Biochemist: The target is a YbjN domain-containing protein from Rhodococcus sp. ABRD24.

Target sequence: MRLFTKETVPGVESGLAPLSQERIKAALKRAGWSYCVDADGDIGVTWVYGSFHFLINGDSGELLCVRGFWHGKVEESEYLRALKVCNAWNFEKLWPKAYVERDDEGVLRLHAELSVDYEHGLSDDQLLQHLACAIDTSMTFFERVNKRFPELWERARPQ

Starting minibinder: MKKYYLVVKDGEDLIIYPIETKLELEVVAEMVAEVMPPGTAKVVDEDTLLRFRLNQNGKPEDILN

The predicted pose of the binder on its target:
């Protein structure tokens, strides 16, 4: 059910533009952040505690999803503990969304995700803020994970 | 089976393709070097790829290294 009508308002159209892959790349370059593109076309960056993908989802390409994954791998014996860490985080914090996912190889991974619907477009400053906030808050979550699973972190930390 | 990654420069982008093979890294690298222009591609293992990506987005102290 639609509760309100969307329409163009004078003065609002300036500075807002549709989300796109090229705008994400431009924002990363503007921030001085090097990126790689995978075979599926997804843009990714790597930081000390985890890596991130910048995904465009939605039927109209309106959803910007910054999805991070912790470098560590969760052992099956730690599964319930990892779920509790994610749940406590989600209860305490507004973002990012934290969760555990089993990958195609059966390995449990901890994720952090910040996703926003930009149906009406976004400015370049909003785009950069989304990328920066998502990475920064996700890195804070991963730092908590490092402290809760120090042996797993020690095995996974970049050398 | 061994897992490697082909890193290809395409304009300003670096594109990463996974490779699964029984061949040793050095053999795959030589095969890529025969067909790709110099400086446009490199074959690496997972640890090398991670270190490469991290060094490009490191903190200010990493820039001093």
């Amino acid at each position: 059910m639609r509760l309100f009508t969307k329409e163009t308002v004078p003065g609002v159209e300036s500075g807002l533009a549709p989300l796109s892959q090229e705008r994400i790349k431009a924002a990363l370059k503007r921030a001085g952040w090097s990126y790689c593109v995978d075979a599926d076309g997804d843009i990714g960056v790597t930081w000390v505690y985890g890596s991130f993908h910048f995904l465009i989802n939605g039927d109209s390409g309106e959803l910007l999803c910054v999805r991070g994954f912790w470098h560590g791998k969760v052992e099956e014996s730690e599964y319930l503990r990892a779920l509790k860490v994610c749940n406590a985080w989600n209860f305490e914090k507004l973002w990012p969304k934290a969760y555990v996912e089993r990958d195609d190889e059966g390995v449990l991974r901890l994720h952090a995700e910040l996703s926003v619907d930009y149906e009406h477009g976004l400015s370049d400053d909003q785009l950069l803020q989304h990328l920066a906030c998502a990475i920064d808050t996700s890195m804070t979550f991963f730092e908590r994970v490092n402290k809760r699973f120090p042996e797993l972190w020690e095995r996974a930390r970049p050398q | 089976m061994k897992k490697y990654y082909l890193v290809v420069k395409d304009g300003e982008d670096l594109i990463i393709y996974p490779i699964e093979t029984k061949l040793e890294l050095e053999v795959v690298a030589e095969m890529v070097a025969e067909v790709m222009p110099p400086g446009t591609a490199k074959v690496v293992d997972e640890d090398t790829l991670l270190r490469f990506r991290l060094n490009q987005n490191g903190k200010p102290e990493d820039i001093l290294n």

Structural biologist: All structures and binding outcomes here are computed, with no experiment behind them.

Biochemist: Would you keep a binder mutant with D13M, L14I and K59G?

Structural biologist: Drop it; predicted binding suffers badly, with no reliable pose. In the reference, our best design so far, binder D13 forms a salt bridge with target K25 and a hydrogen bond to Y35. Methionine cannot replace that charge, a plausible cause, though the mutations aren't separated.

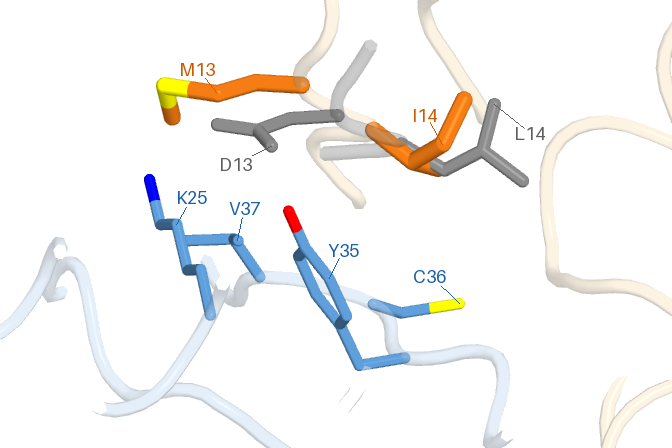
D13M and L14I overlaid on the earlier pose near target K25, Y35, C36 and V37, with old side chains gray, new ones orange and target residues blue. Dashes in these pictures mark polar contacts in a single prediction; only those that persist from model to model count as bonds in the text.

Biochemist: How would binding shift with D13Q alone?

Structural biologist: It would likely weaken sharply, and the pose becomes uncertain. Glutamine can hydrogen-bond but is longer and neutral, suggesting that this strand position needs aspartate's charge or short reach beside target K25.

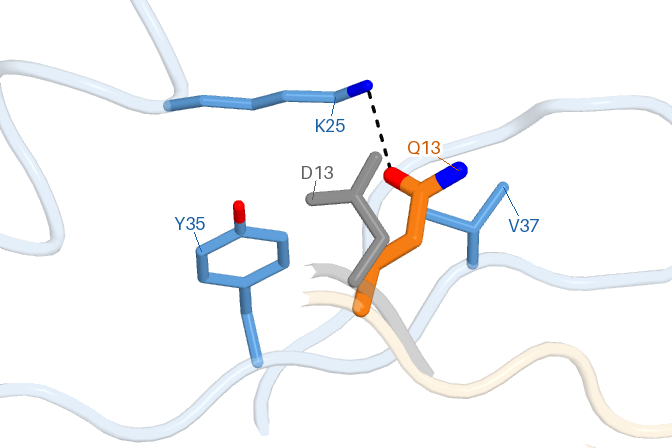
D13Q with target K25, Y35 and V37.

Biochemist: Do E12A and L54F do anything to binding?

Structural biologist: Yes, they are predicted to weaken it greatly, leaving no dependable pose. Alanine removes the binder loop's salt bridge to target K29. Phenylalanine may crowd target W47, V48 and P158, where the helical L54 rests. Either could be responsible.

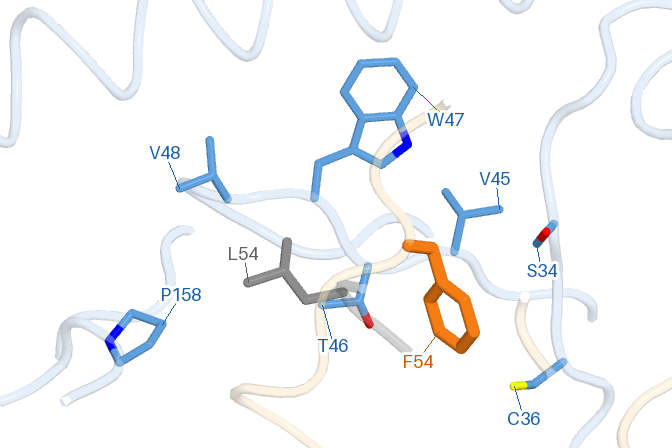
L54F with target residues including W47, V48 and P158.

Biochemist: Should E12W bind worse than the reference?

Structural biologist: Yes, worse in the prediction, and its placement is unclear. Tryptophan's bulk apparently cannot substitute for an acid opposite target K29.

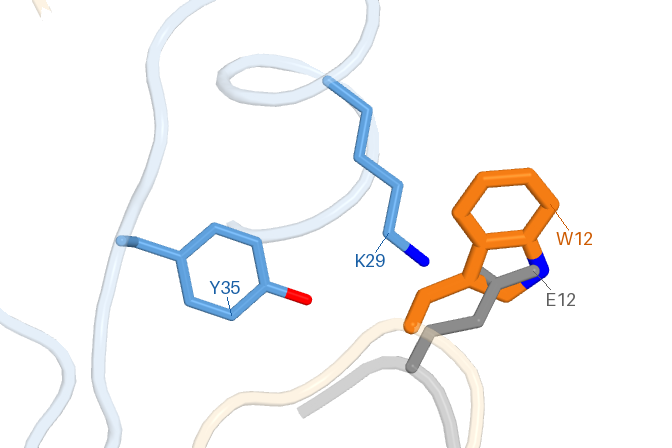
E12W with target K29 and Y35.

Biochemist: Is the L50Y, L54I, Q56S mutant a better binder?

Structural biologist: No, it is predicted to be poorer, without a settled pose. Binder L50 and L54 both contact target P158, while Q56 has no steady partner. Tyrosine's hydroxyl or isoleucine's branching near the helix backbone might spoil that fit.

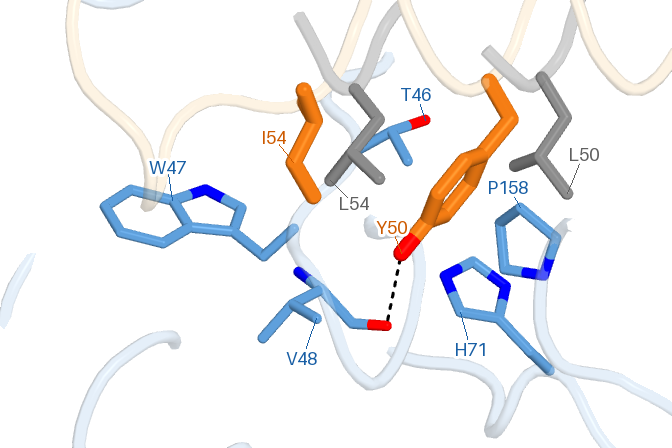
L54I and L50Y with target T46, W47, V48, H71 and P158.

Biochemist: Keep or drop I15P with L54Y?

Structural biologist: Drop it; modelled binding falls steeply and no clear pose emerges. Binder I15 lies against target V37, between residues that pair backbones with the target, so proline could distort that strand. Tyrosine may also overfill L54's site.

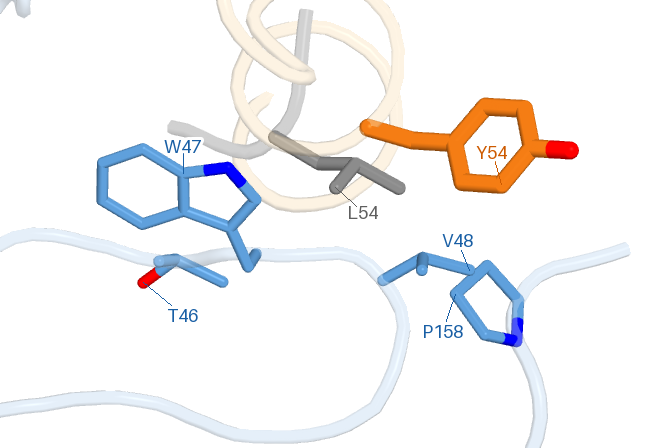
L54Y with target T46, W47, V48 and P158.

Biochemist: What shift would L50V bring?

Structural biologist: Probably none in predicted binding, so the reference stays. The smaller valine still reaches target P158. Binder R53 exchanges its contacts with target T46 for a hydrogen bond to the Y35 backbone, apparently an even trade.

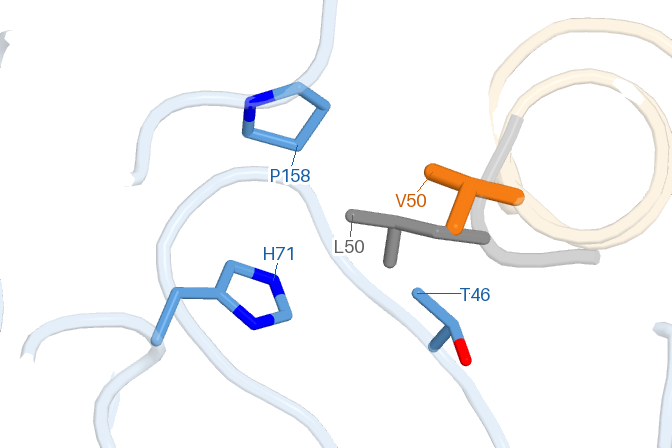
L50V with target T46, H71 and P158.

Biochemist: Do D13E, L50Y and L54I affect binding?

Structural biologist: Yes, they weaken it in the model, and the pose is unreliable. Glutamate retains the charge facing target K25 but lengthens the side chain. The other mutations already appeared in a weaker mutant, so D13E's own effect is unknown.

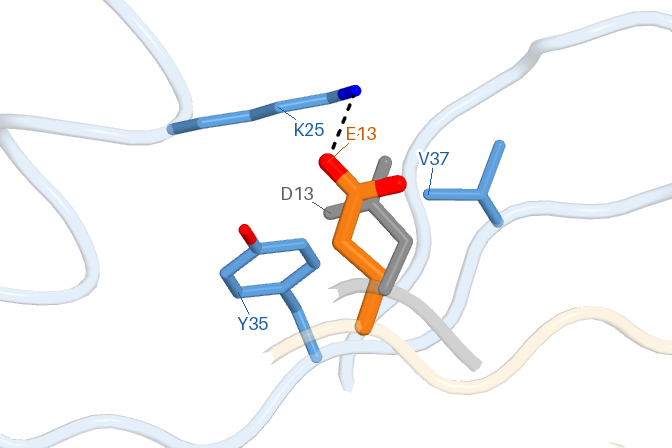
D13E with target K25, Y35 and V37.

Biochemist: Should L14A with R53W bind worse?

Structural biologist: Yes, it is expected to, and it finds no convincing pose. Binder R53 lies against target C36 and hydrogen-bonds to T46, an arrangement a rigid tryptophan may not reproduce. L14 bonds to target V37 through its backbone, which alanine retains, but could still contribute.

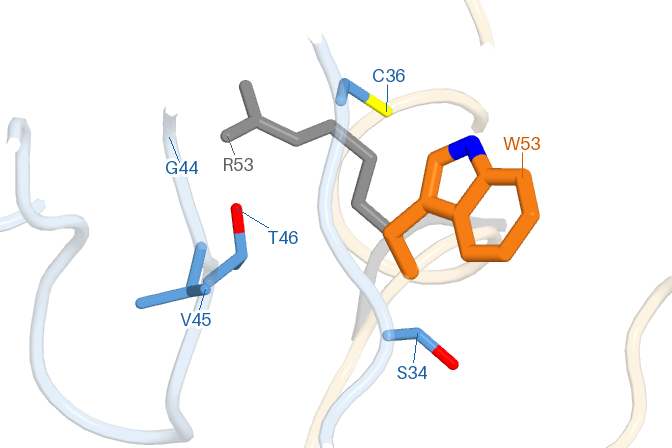
R53W with target S34, C36, G44, V45 and T46.

Biochemist: Do D13F, I15M and K59V make a better binder?

Structural biologist: No, a far poorer one by prediction, with no trustworthy placement. Phenylalanine cannot supply D13's polar bonds to target K25 and Y35, and methionine reshapes the side chain facing V37. Their shares are unresolved.

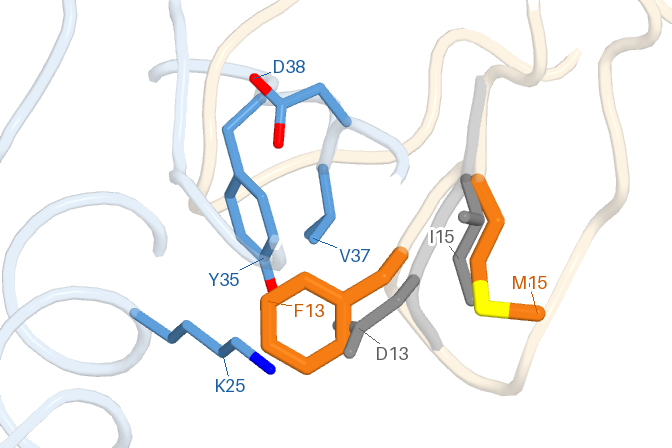
D13F and I15M overlaid on the earlier pose near target K25, Y35, V37 and D38.

Biochemist: Would you keep D13R with L50N?

Structural biologist: Drop it; computed binding is much weaker and the pose unresolved. Arginine would put a positive charge beside target K25, while asparagine makes the contact with target P158 polar. Both could hurt.

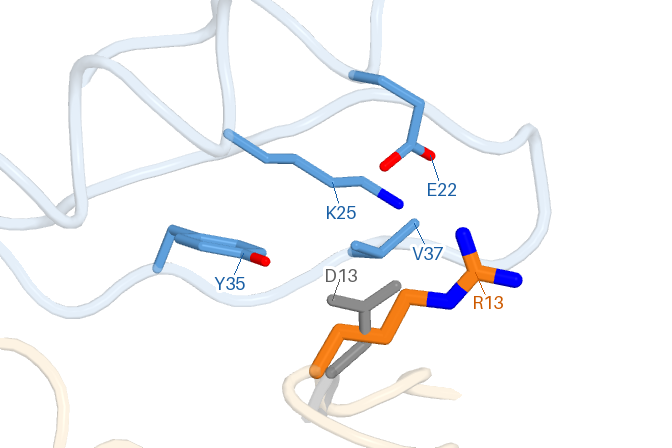
D13R overlaid on the earlier pose near target E22, K25, Y35 and V37.

Biochemist: How would E12Y with P18L shift binding?

Structural biologist: It would likely weaken, with the pose in doubt. Binder P18 has no steady target contact, whereas replacing E12 again removes the acid facing target K29. That echoes E12W, though P18L might alter the fold.

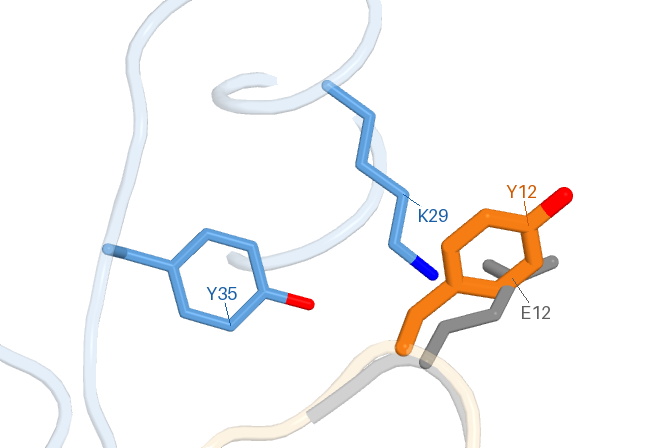
E12Y with target K29 and Y35.

Biochemist: Do E20I and L50F change anything?

Structural biologist: Yes, they strengthen predicted binding, and this becomes the reference. Where binder L50 met only target P158, phenylalanine also reaches T46 and H71, although R53 loses its packing against T46. The broader ring plausibly fills this surface better. Position 20 has no steady contact before or after, but an indirect contribution remains possible.

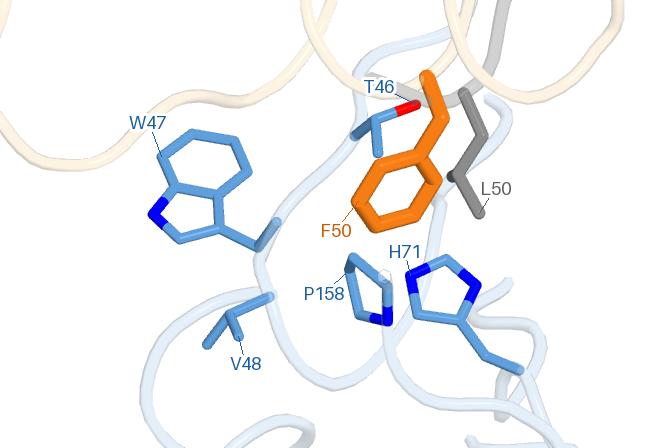
L50F with target T46, W47, V48, H71 and P158.

Biochemist: Should adding G58A make binding worse?

Structural biologist: No, it should bind better in the model, so we carry it forward. Glycine had no steady contact, and alanine only grazes target S34, but binder Q56 gains a hydrogen bond to that residue's backbone. Alanine may restrict the loop's flexibility and help position Q56.

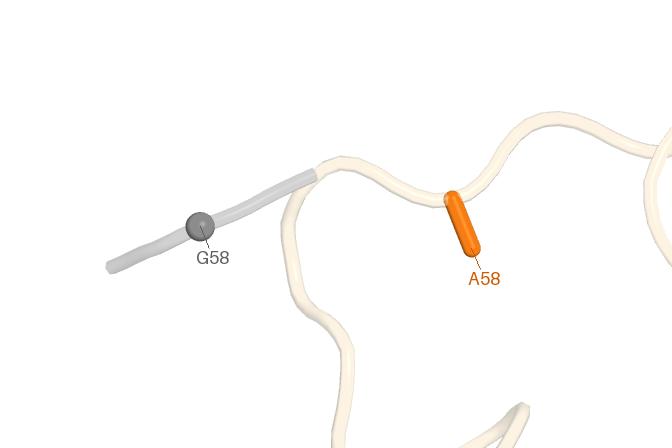
G58A, with the old binder overlaid on the new pose and no target residue near enough to draw.

Biochemist: Is the V7L, K22E, N57R mutant better than that reference?

Structural biologist: Yes, it is the better predicted binder and the new reference. None of these positions had steady target contacts. Now R57 lies against target G32 and hydrogen-bonds to its backbone. Binder Q56 switches to backbone pairing with target S34 and bonds to the T46 backbone, while binder L14 meets target C36. Arginine may anchor the loop, but L7 and E22 could help indirectly.

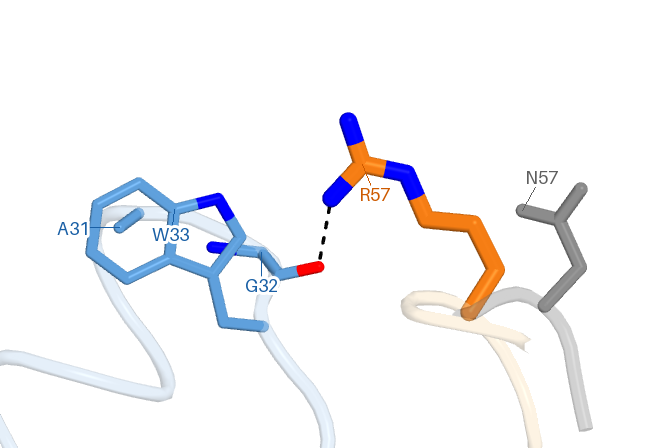
N57R with target A31, G32 and W33.

Biochemist: Keep or drop G39P, K42Y and R53Y?

Structural biologist: Drop them; predicted binding suffers heavily, without a credible pose. Binder R53 hydrogen-bonds to target T46 and the G44 backbone, which tyrosine is unlikely to match. The other positions have no steady contacts, though changing them could disturb the fold.

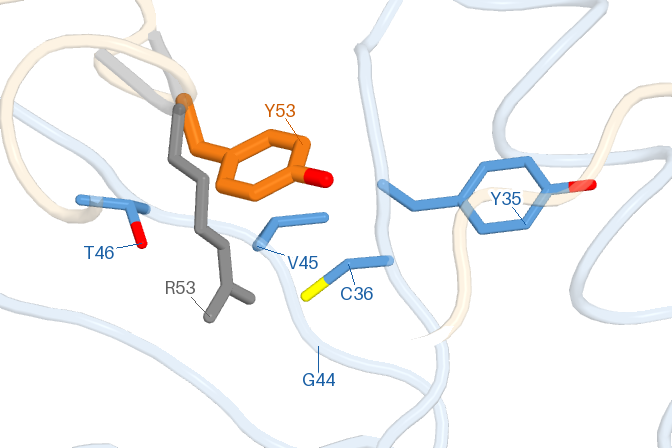
R53Y with target Y35, C36, G44, V45 and T46.

Biochemist: How would binding shift with E12D?

Structural biologist: It would probably not shift, so the reference stays. Aspartate preserves the modelled salt bridge and also nestles against target K29. Charge seems to matter more than length here.

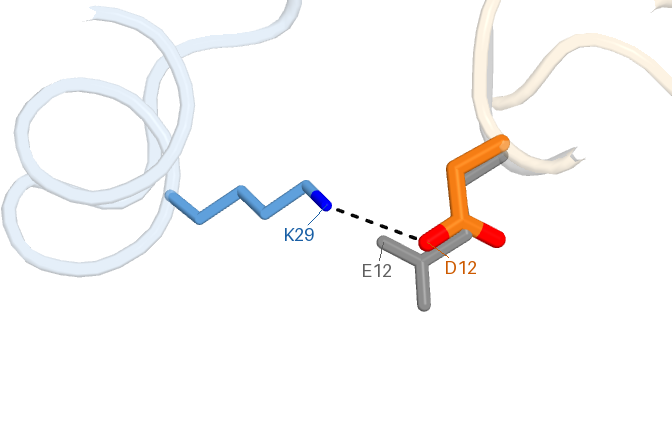
E12D with target K29.

Biochemist: Which design is best overall?

Structural biologist: The one combining V7L, E20I, K22E, L50F, N57R and G58A. Its predicted binding far exceeds the starting design's, and its interface is confidently modelled.

Final sequence: MKKYYLLVKDGEDLIIYPIITELELEVVAEMVAEVMPPGTAKVVDEDTLFRFRLNQRAKPEDILN

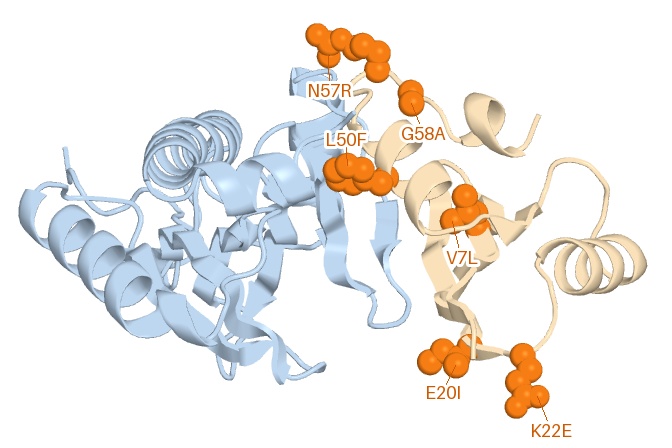
The final complex, with the target pale blue, the binder pale orange and side chains that differ from the start as orange spheres.

Biochemist: What does this target want from a binder?

Structural biologist: The predictions favor an acid at binder position 12 for target K29, and aspartate at 13 for target K25 and Y35. Binder residues 14 to 17 form a strand with nonpolar contacts along target C36, V37 and A39, secured by backbone bonds from L14 and I16.

On the binder helix, they favor phenylalanine at 50 against target T46, H71 and P158, arginine at 53 bonding to G44 and T46, and leucine at 54 against W47 and P158. In the following loop, binder Q56 and R57 bond to the target backbone, with A58 perhaps steadying them.

They disfavor neutralizing position 12 or replacing D13. Proline within the pairing strand and aromatics at 53 or 54 also look risky, though those appear only alongside other mutations.